The target is a DUF5678 domain-containing protein from a Thermoplasmata archaeon.

Target sequence: MEDELSLLKKFEEDTSWMAKNYKELQEKYAGKFIAILNKEIVGVNENVEDLIEDLKKKLTDDELSRTIIEYIPPKNLVLIL

Starting nanobody (both chains are numbered sequentially): QVQLVETGGGLVQAGGSLRLSCAASGSISSLSAMGWFRQAPGKEREFVATIWLGGDSTYYADSVKGRFTISRDNGKNMVYLQMHSLKPEDTAIYYCAAGPRSTLIGDGLWAYWGQGTQVTVSS

Co-folded model of the target and the binder:
Amino acid sequence: MEDELSLLKKFEEDTSWMAKNYKELQEKYAGKFIAILNKEIVGVNENVEDLIEDLKKKLTDDELSRTIIEYIPPKNLVLIL
Amino acid sequence: QVQLVETGGGLVQAGGSLRLSCAASGSISSLSAMGWFRQAPGKEREFVATIWLGGDSTYYADSVKGRFTISRDNGKNMVYLQMHSLKPEDTAIYYCAAGPRSTLIGDGLWAYWGQGTQVTVSS
Repeated sequence: MEDELSLLKKFEEDTSWMAKNYKELQEKYAGKFIAILNKEIVGVNENVEDLIEDLKKKLTDDELSRTIIEYIPPKNLVLIL
Repeated sequence: QVQLVETGGGLVQAGGSLRLSCAASGSISSLSAMGWFRQAPGKEREFVATIWLGGDSTYYADSVKGRFTISRDNGKNMVYLQMHSLKPEDTAIYYCAAGPRSTLIGDGLWAYWGQGTQVTVSS
């Protein structure tokens, strides 16, 4: 079991990895949800509930707890909050 | 910097309903998701619901699914948690959270938090 500091560090590394690769991610996964863990795509689905339920089948609770789950908008979509 | 302010908490009888609101202000264009967590006395803060702002997809904890609805107003920077069929077990401080990234379990990984609003459900 990893401690909380190690979990946070790995999450921050995955966050940085996602930011660095965002253009490529948008080209491949526009309009979909992706799951990122250990600098890898571990799941893709248009429906976030289906994505998360699939992840629960293959990841431990510790792995899931630090997995980034993110919607990738189409390149030309403007998000107004 | 993003500021989150929760409102709508209060005392309600079991079986009743409440709607919580979360107003976001500041640098809100960077946000990709918002959500609700709750913390009962003596317990760890637990996930309640998330909404992804790019398409309004939602996800709920099993304990509240079918009873709670997370939603938002376009252009009003507001996220809501509509709660129905409330139980004494729902008694907690409810926190709004937001960030550019989300995870369901790692509450310490959300970048911004409100101060919380108390919900008390009496039997």

All structures and binding effects described here are computed, and none has been measured.

In the presence of I28Y+S32A+S102N+G106L, predicted binding to the target is greatly diminished. The variant has no reliable pose, so only the parent's contacts can be read. There, binder Ser32 hydrogen-bonds to target Glu70, while binder Ser102 and Gly106 pair backbone to backbone with target Ile69 and Ser65, respectively. Alanine lacks the serine hydroxyl, which may contribute, but no mutation is isolated. The starting design remains the parent sequence.

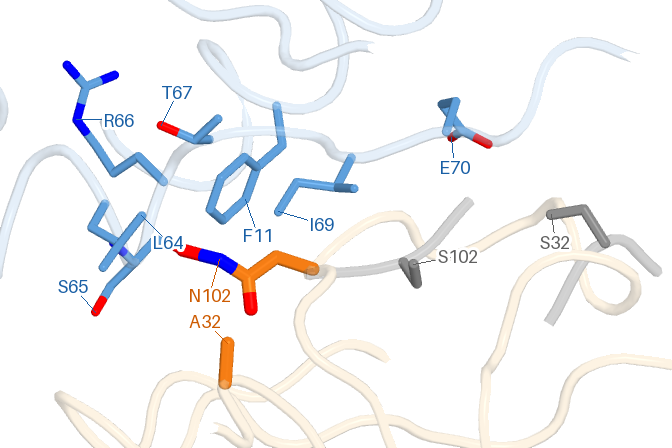
S102N and S32A near target Ser65, Ile69 and Glu70, with old side chains in gray, new ones in orange and target residues in blue. Here and below, any dashes link polar atoms that lie close in one sampled model; the description keeps to bonds found in a majority of the models.

For this binder, I105L is predicted to be roughly binding-neutral. Leucine rests against target Leu64 and Ser65 just as isoleucine does, suggesting that this CDR3 position is indifferent to the branching of its hydrophobic side chain. The parent sequence is unchanged.

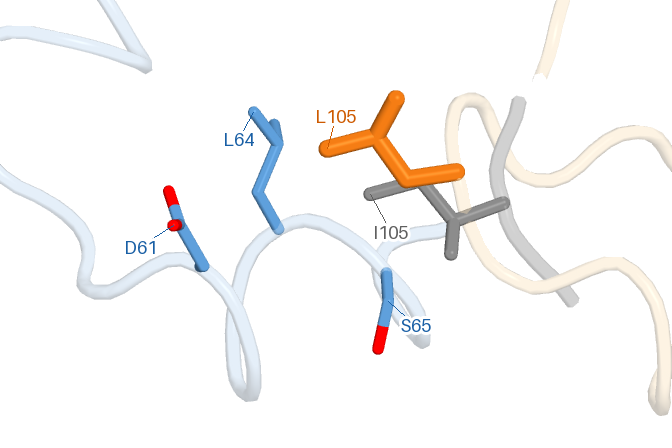
I105L beside target Asp61, Leu64 and Ser65.

With S57T+T103L+I105L+L109A in place, the binder is expected to bind far worse, and no pose can be assigned with confidence. In the parent, binder Ser57 touches target Phe33, binder Thr103 meets target Phe11 and hydrogen-bonds to the Ser65 backbone, and binder Leu109 covers target Leu8, Phe11 and Arg66. Since I105L alone is tolerated, losing the Thr103 hydroxyl or the bulk of Leu109 is a likelier cause. The variant is dropped.

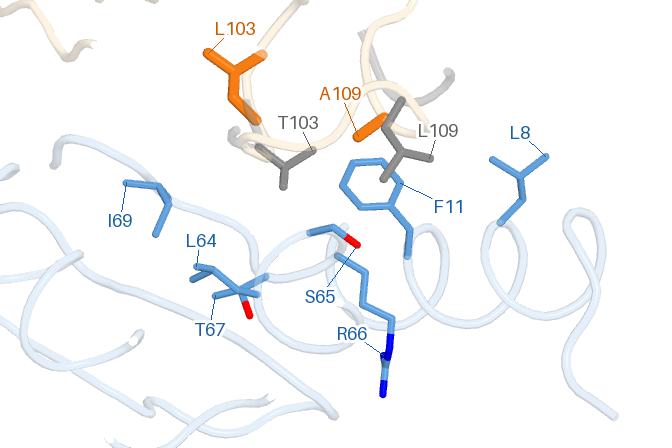
T103L and L109A near target Leu8, Phe11, Ser65 and Arg66.

In the presence of G55V+S102T+I105F+G106N, modelled binding appears enhanced. In CDR2, where glycine only grazes target Tyr71, Val55 lies against both that ring and target Phe33. Binder Thr102 keeps the backbone pairing with target Ile69, though a further hydrogen bond to that backbone disappears. Binder Phe105 retains target Leu64 but leaves Ser65, against which binder Asn106 now packs without glycine's backbone bond. Added nonpolar contact may outweigh the lost hydrogen bonds. This variant becomes the parent sequence.

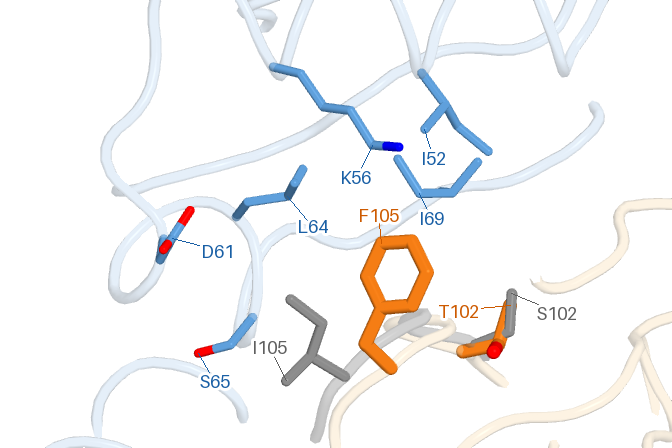
S102T and I105F near target Ile52, Leu64, Ser65 and Ile69.

G54S+L104I+G108L is predicted to help binding. Binder position 54 still only brushes target Tyr71, and binder Ile104 sits on target Ile52 and Ile69 as leucine does. The visible change is further along CDR3: Leu108 reaches target Glu4, where glycine has no stable contact, and binder Leu109 gains target Leu7. Wider coverage of this helix could explain the gain, although the mutations are not tested separately. All three are carried forward.

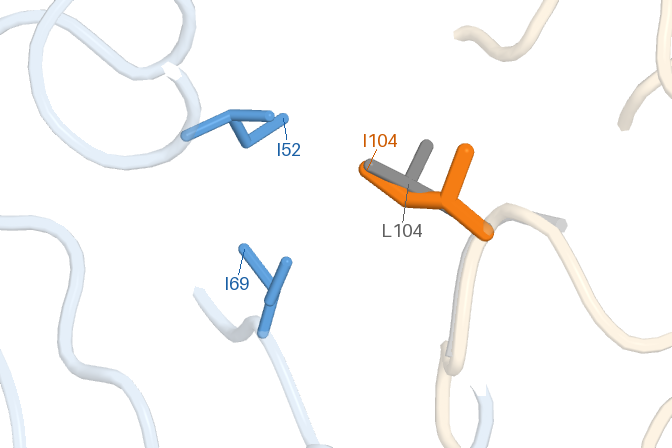
L104I beside target Ile52 and Ile69.

With L31S+A33S+T102L+T103S in place, the binder is expected to bind much more weakly. Neither CDR1 position contacts the target steadily, before or after. Binder Leu102 adds packing on target Phe11 and Ile68, while binder Ser103 keeps Phe11 and hydrogen-bonds to the target Ser65 backbone but gives up packing on Arg66 and Thr67. Elsewhere, binder Ile104 loses target Ile52, and binder Asp62 approaches the like-charged target Glu53. The loop may be seated less well, and the parent sequence is kept.

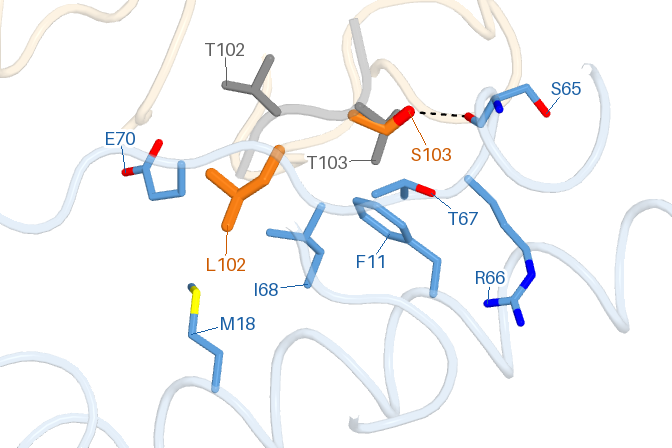
T102L and T103S near target Phe11, Arg66, Thr67 and Ile68.

In the presence of T102V, predicted binding appears essentially unaffected. Valine has the shape of threonine without its hydroxyl, and the backbone pairing with target Ile69 persists. The hydroxyl therefore seems dispensable here. The parent sequence keeps Thr102.

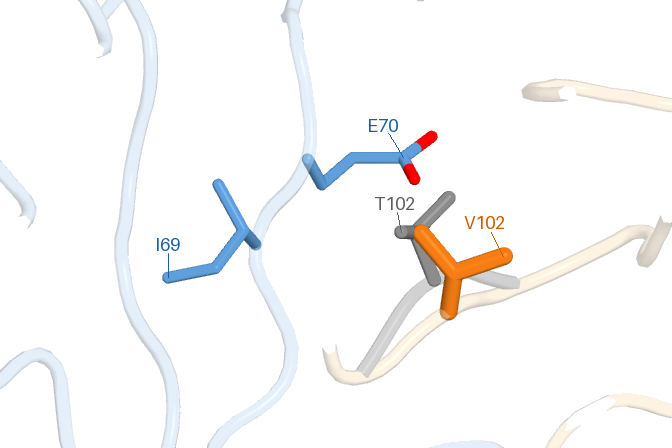
T102V beside target Ile69 and Glu70.

For this binder, S32T+T58L+T102R severely hinders computed binding. Binder Arg102 keeps the backbone pairing, packs on target Met18 and Glu70, and forms a salt bridge with the latter. However, binder Thr32 loses serine's hydrogen bond to Glu70, while binder position 58 remains at the fringe of target Val48. The new charge pair evidently cannot offset the combined cost, perhaps because arginine crowds this site. None of the mutations is retained.

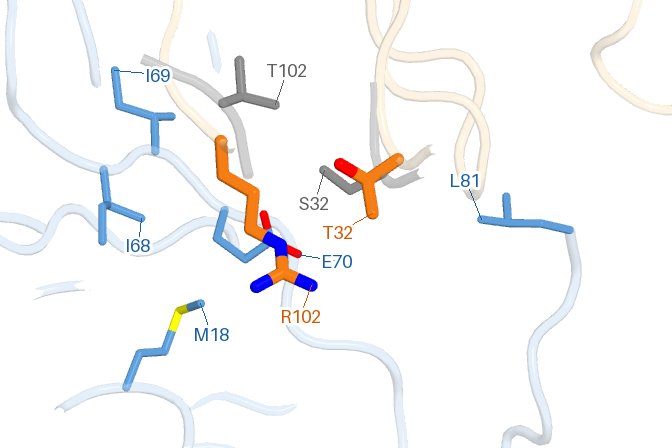
T102R and S32T near target Met18, Ile69 and Glu70.

With S57Y+T58Y+T103Y in place, the binder is predicted to bind far worse. Binder Tyr57 and Tyr58 find no new partners, while binder Tyr103 adds target Ile68 to its contacts with Phe11, Arg66 and Thr67. Binder Asn106 gains a hydrogen bond to the target Ser65 backbone, but binder Val55 loses target Phe33 and binder Leu109 loses target Arg66. The large rings may displace their neighbors, though the contacts alone hardly explain so large a drop. The parent sequence stands.

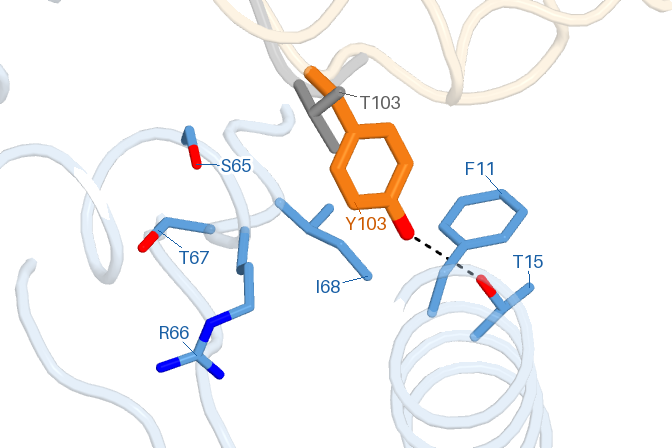
T103Y among target Phe11, Arg66, Thr67 and Ile68.

In the presence of S57P+T102L+F105V+N106K, modelled binding is sharply diminished, with no dependable pose. In the parent, binder Ser57 touches target Phe33, binder Thr102 pairs with target Ile69, binder Phe105 spans target Ile52 and Leu64, and binder Asn106 rests on target Ser65. Proline could distort CDR2 and valine may be too short to replace the ring, but the cause is unresolved. The variant is set aside.

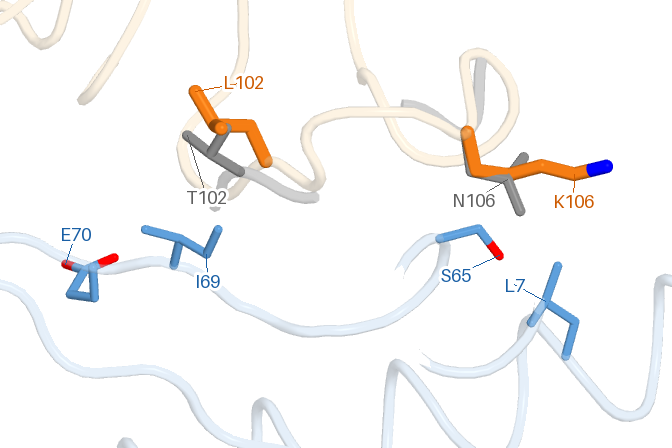
T102L and N106K near target Leu7, Ser65, Ile69 and Glu70.

D56G is predicted to help binding. Neither aspartate nor glycine at this CDR2 position contacts the target steadily, so direct contacts do not explain the gain. Glycine might ease the turn in the loop, or removing a negative charge might suit a target rich in acidic residues. The mutation joins the parent sequence.

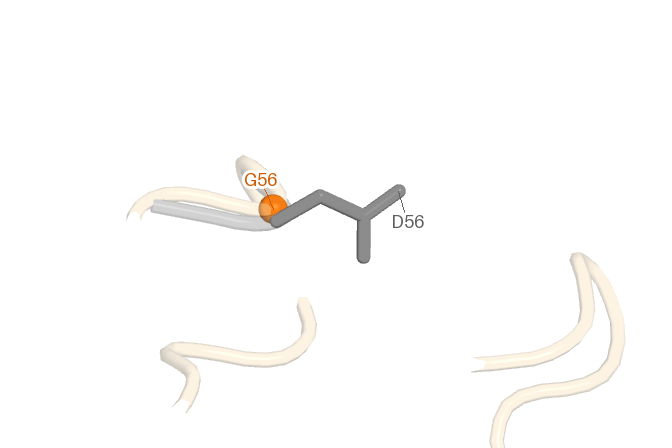
D56G, with no target residue close enough to be drawn.

With S32G+Y59R+T102Y+F105V in place, the binder is expected to bind far less well, and its placement is uncertain. The variant removes the binder Ser32 hydroxyl that bonds to target Glu70 and shrinks binder Phe105. It also replaces binder Tyr59, which lies on target Glu49 and Ile52 and hydrogen-bonds to Lys56, and puts a ring at binder position 102, whose backbone engages target Ile69 and Glu70. Any of these could be responsible, and the parent sequence is retained.

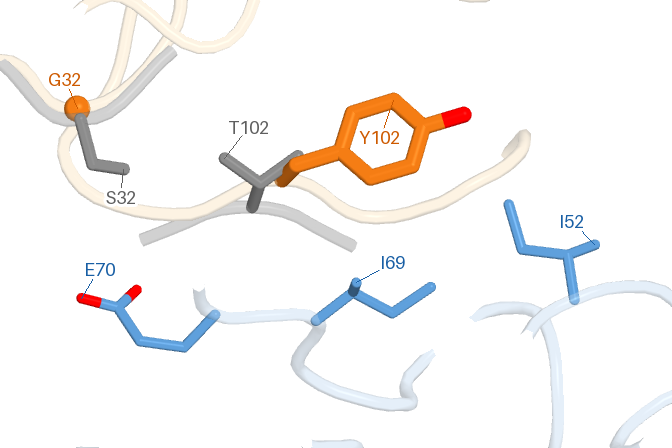
T102Y and S32G near target Ile52, Ile69 and Glu70.

In the presence of S32E+L108N+L109V, predicted binding is strongly diminished. Binder Glu32 trades a hydrogen bond with target Glu70 for a like-charge encounter. Binder Asn108 only skims target Glu4 and Leu8, and binder Val109 keeps target Phe11 but loses Leu7, Leu8 and Arg66. The backbone bond from binder Thr102 to Glu70 also goes, although binder Asn106 gains one to the target Ser65 backbone. Repulsion and reduced hydrophobic coverage probably both contribute. The variant is discarded.

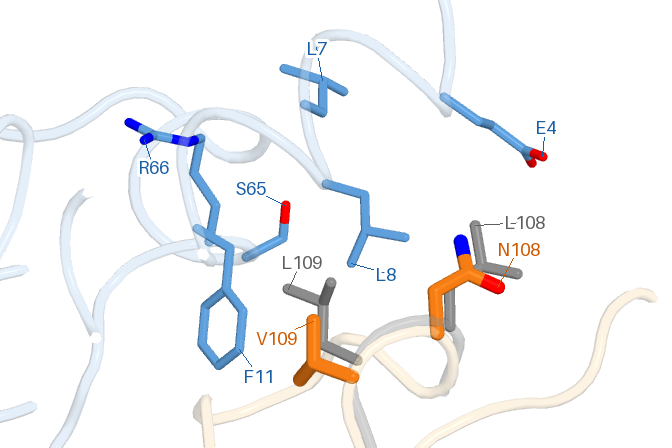
L109V and L108N near target Glu4, Leu7, Leu8 and Phe11.

For this binder, P100D+T102N helps computed binding. Binder Asp100, like proline, is only marginally in contact with target Glu70, and binder Asn102 preserves the backbone bonds to target Ile69 and Glu70. Binder Val55 loses target Phe33 and binder Thr103 loses target Arg66, so the contacts do not account for the gain; a more favorable CDR3 conformation is one possibility. Asn102, also present in the first variant, is thus acceptable in this background. Both mutations are carried forward.

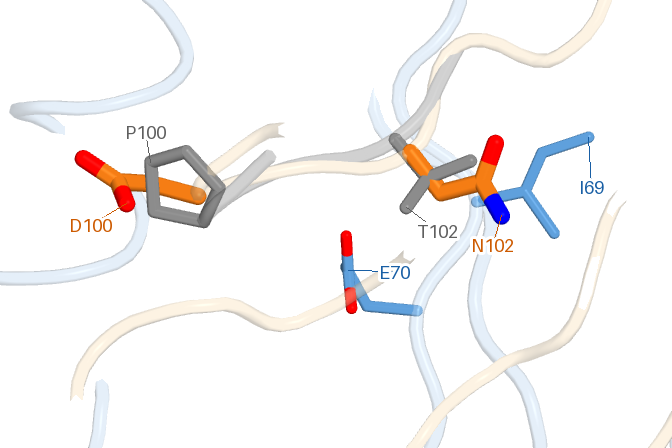
T102N and P100D beside target Ile69 and Glu70.

With S54L+Y59E in place, the binder is predicted to bind far worse and has no credible pose. Binder Ser54 is peripheral in the parent, whereas binder Tyr59 engages target Glu49, Ile52 and Lys56. Glutamate would remove the ring and bring a negative charge near target Glu49 and Glu53, making it the likelier cause, although Leu54 is not excluded. The parent sequence is unchanged.

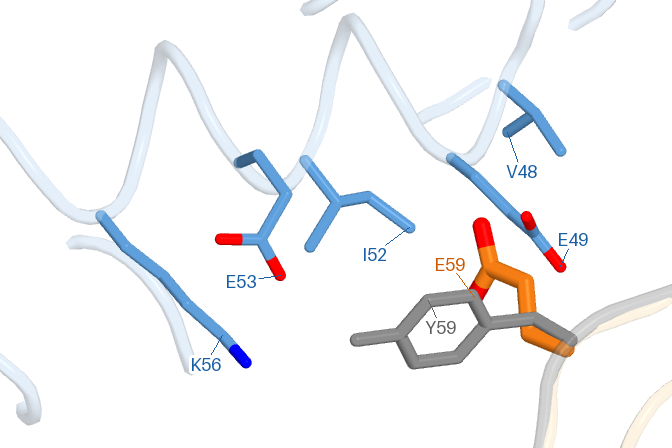
Y59E, laid onto the parent's pose, near target Glu49, Ile52, Glu53 and Lys56.

In the presence of Y59T+R101S+N102S+N106Q, modelled binding is greatly diminished, again without a trustworthy pose. Binder Arg101 normally stretches across target Phe11, Thr15, Met18, Ile68 and Glu70, a surface serine could not cover, and threonine lacks the reach of binder Tyr59. These truncations seem more consequential than the conservative changes at binder positions 102 and 106, though none is isolated. The variant is not adopted.

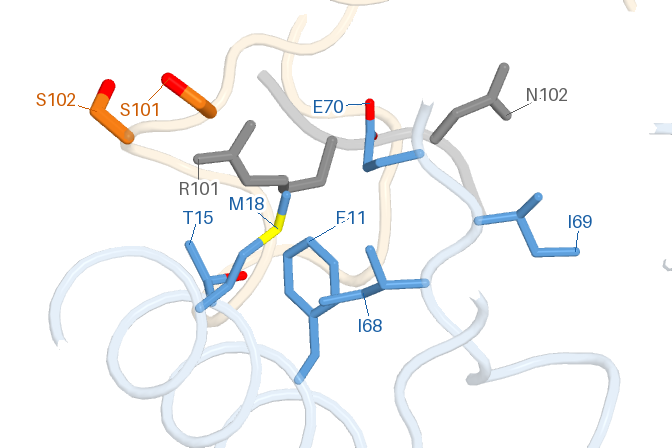
R101S and N102S, laid onto the parent's pose, near target Phe11, Met18, Ile68 and Glu70.

The best design carries G54S+G55V+D56G+P100D+S102N+L104I+I105F+G106N+G108L. It has a confidently modelled interface and is predicted to bind far better than the starting nanobody.

Final sequence: QVQLVETGGGLVQAGGSLRLSCAASGSISSLSAMGWFRQAPGKEREFVATIWLSVGSTYYADSVKGRFTISRDNGKNMVYLQMHSLKPEDTAIYYCAAGDRNTIFNDLLWAYWGQGTQVTVSS

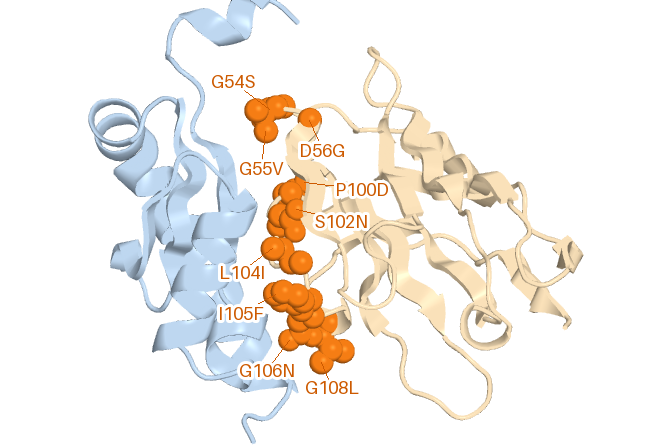
The final complex, with the target in pale blue, the binder in pale orange and side chains that differ from the start as orange spheres.

The predictions favor a binder that pairs its backbone with the target strand at Ile69 and packs the surfaces on either side. Binder position 102 supplies the pairing and accepts serine, threonine, valine or asparagine; leucine, arginine and tyrosine appear only in much poorer combinations. Beside it, the long Arg101 and compact Thr103 cover target Phe11 and Ile68. Hydrophobic side chains suit the remaining CDR3 sites: Ile104 on target Ile52 and Ile69, Phe105 on target Leu64, and Leu108 and Leu109 along the target helix from Glu4 to Phe11.

Outside CDR3, the favored binder keeps Trp52 on target Phe33, Val48 and Ile69, Val55 on target Tyr71, and Tyr59 on target Glu49 and Ile52. It uses Ser32 to hydrogen-bond to target Glu70, framework Lys65 to pair with target Glu49, and glycine at the non-contacting position 56. The predictions argue against glutamate at binder positions 32 and 59, shortening Tyr59, Arg101 or Leu109, and adding bulk at positions 57, 58 and 103, although each of these cautions rests on variants with several mutations.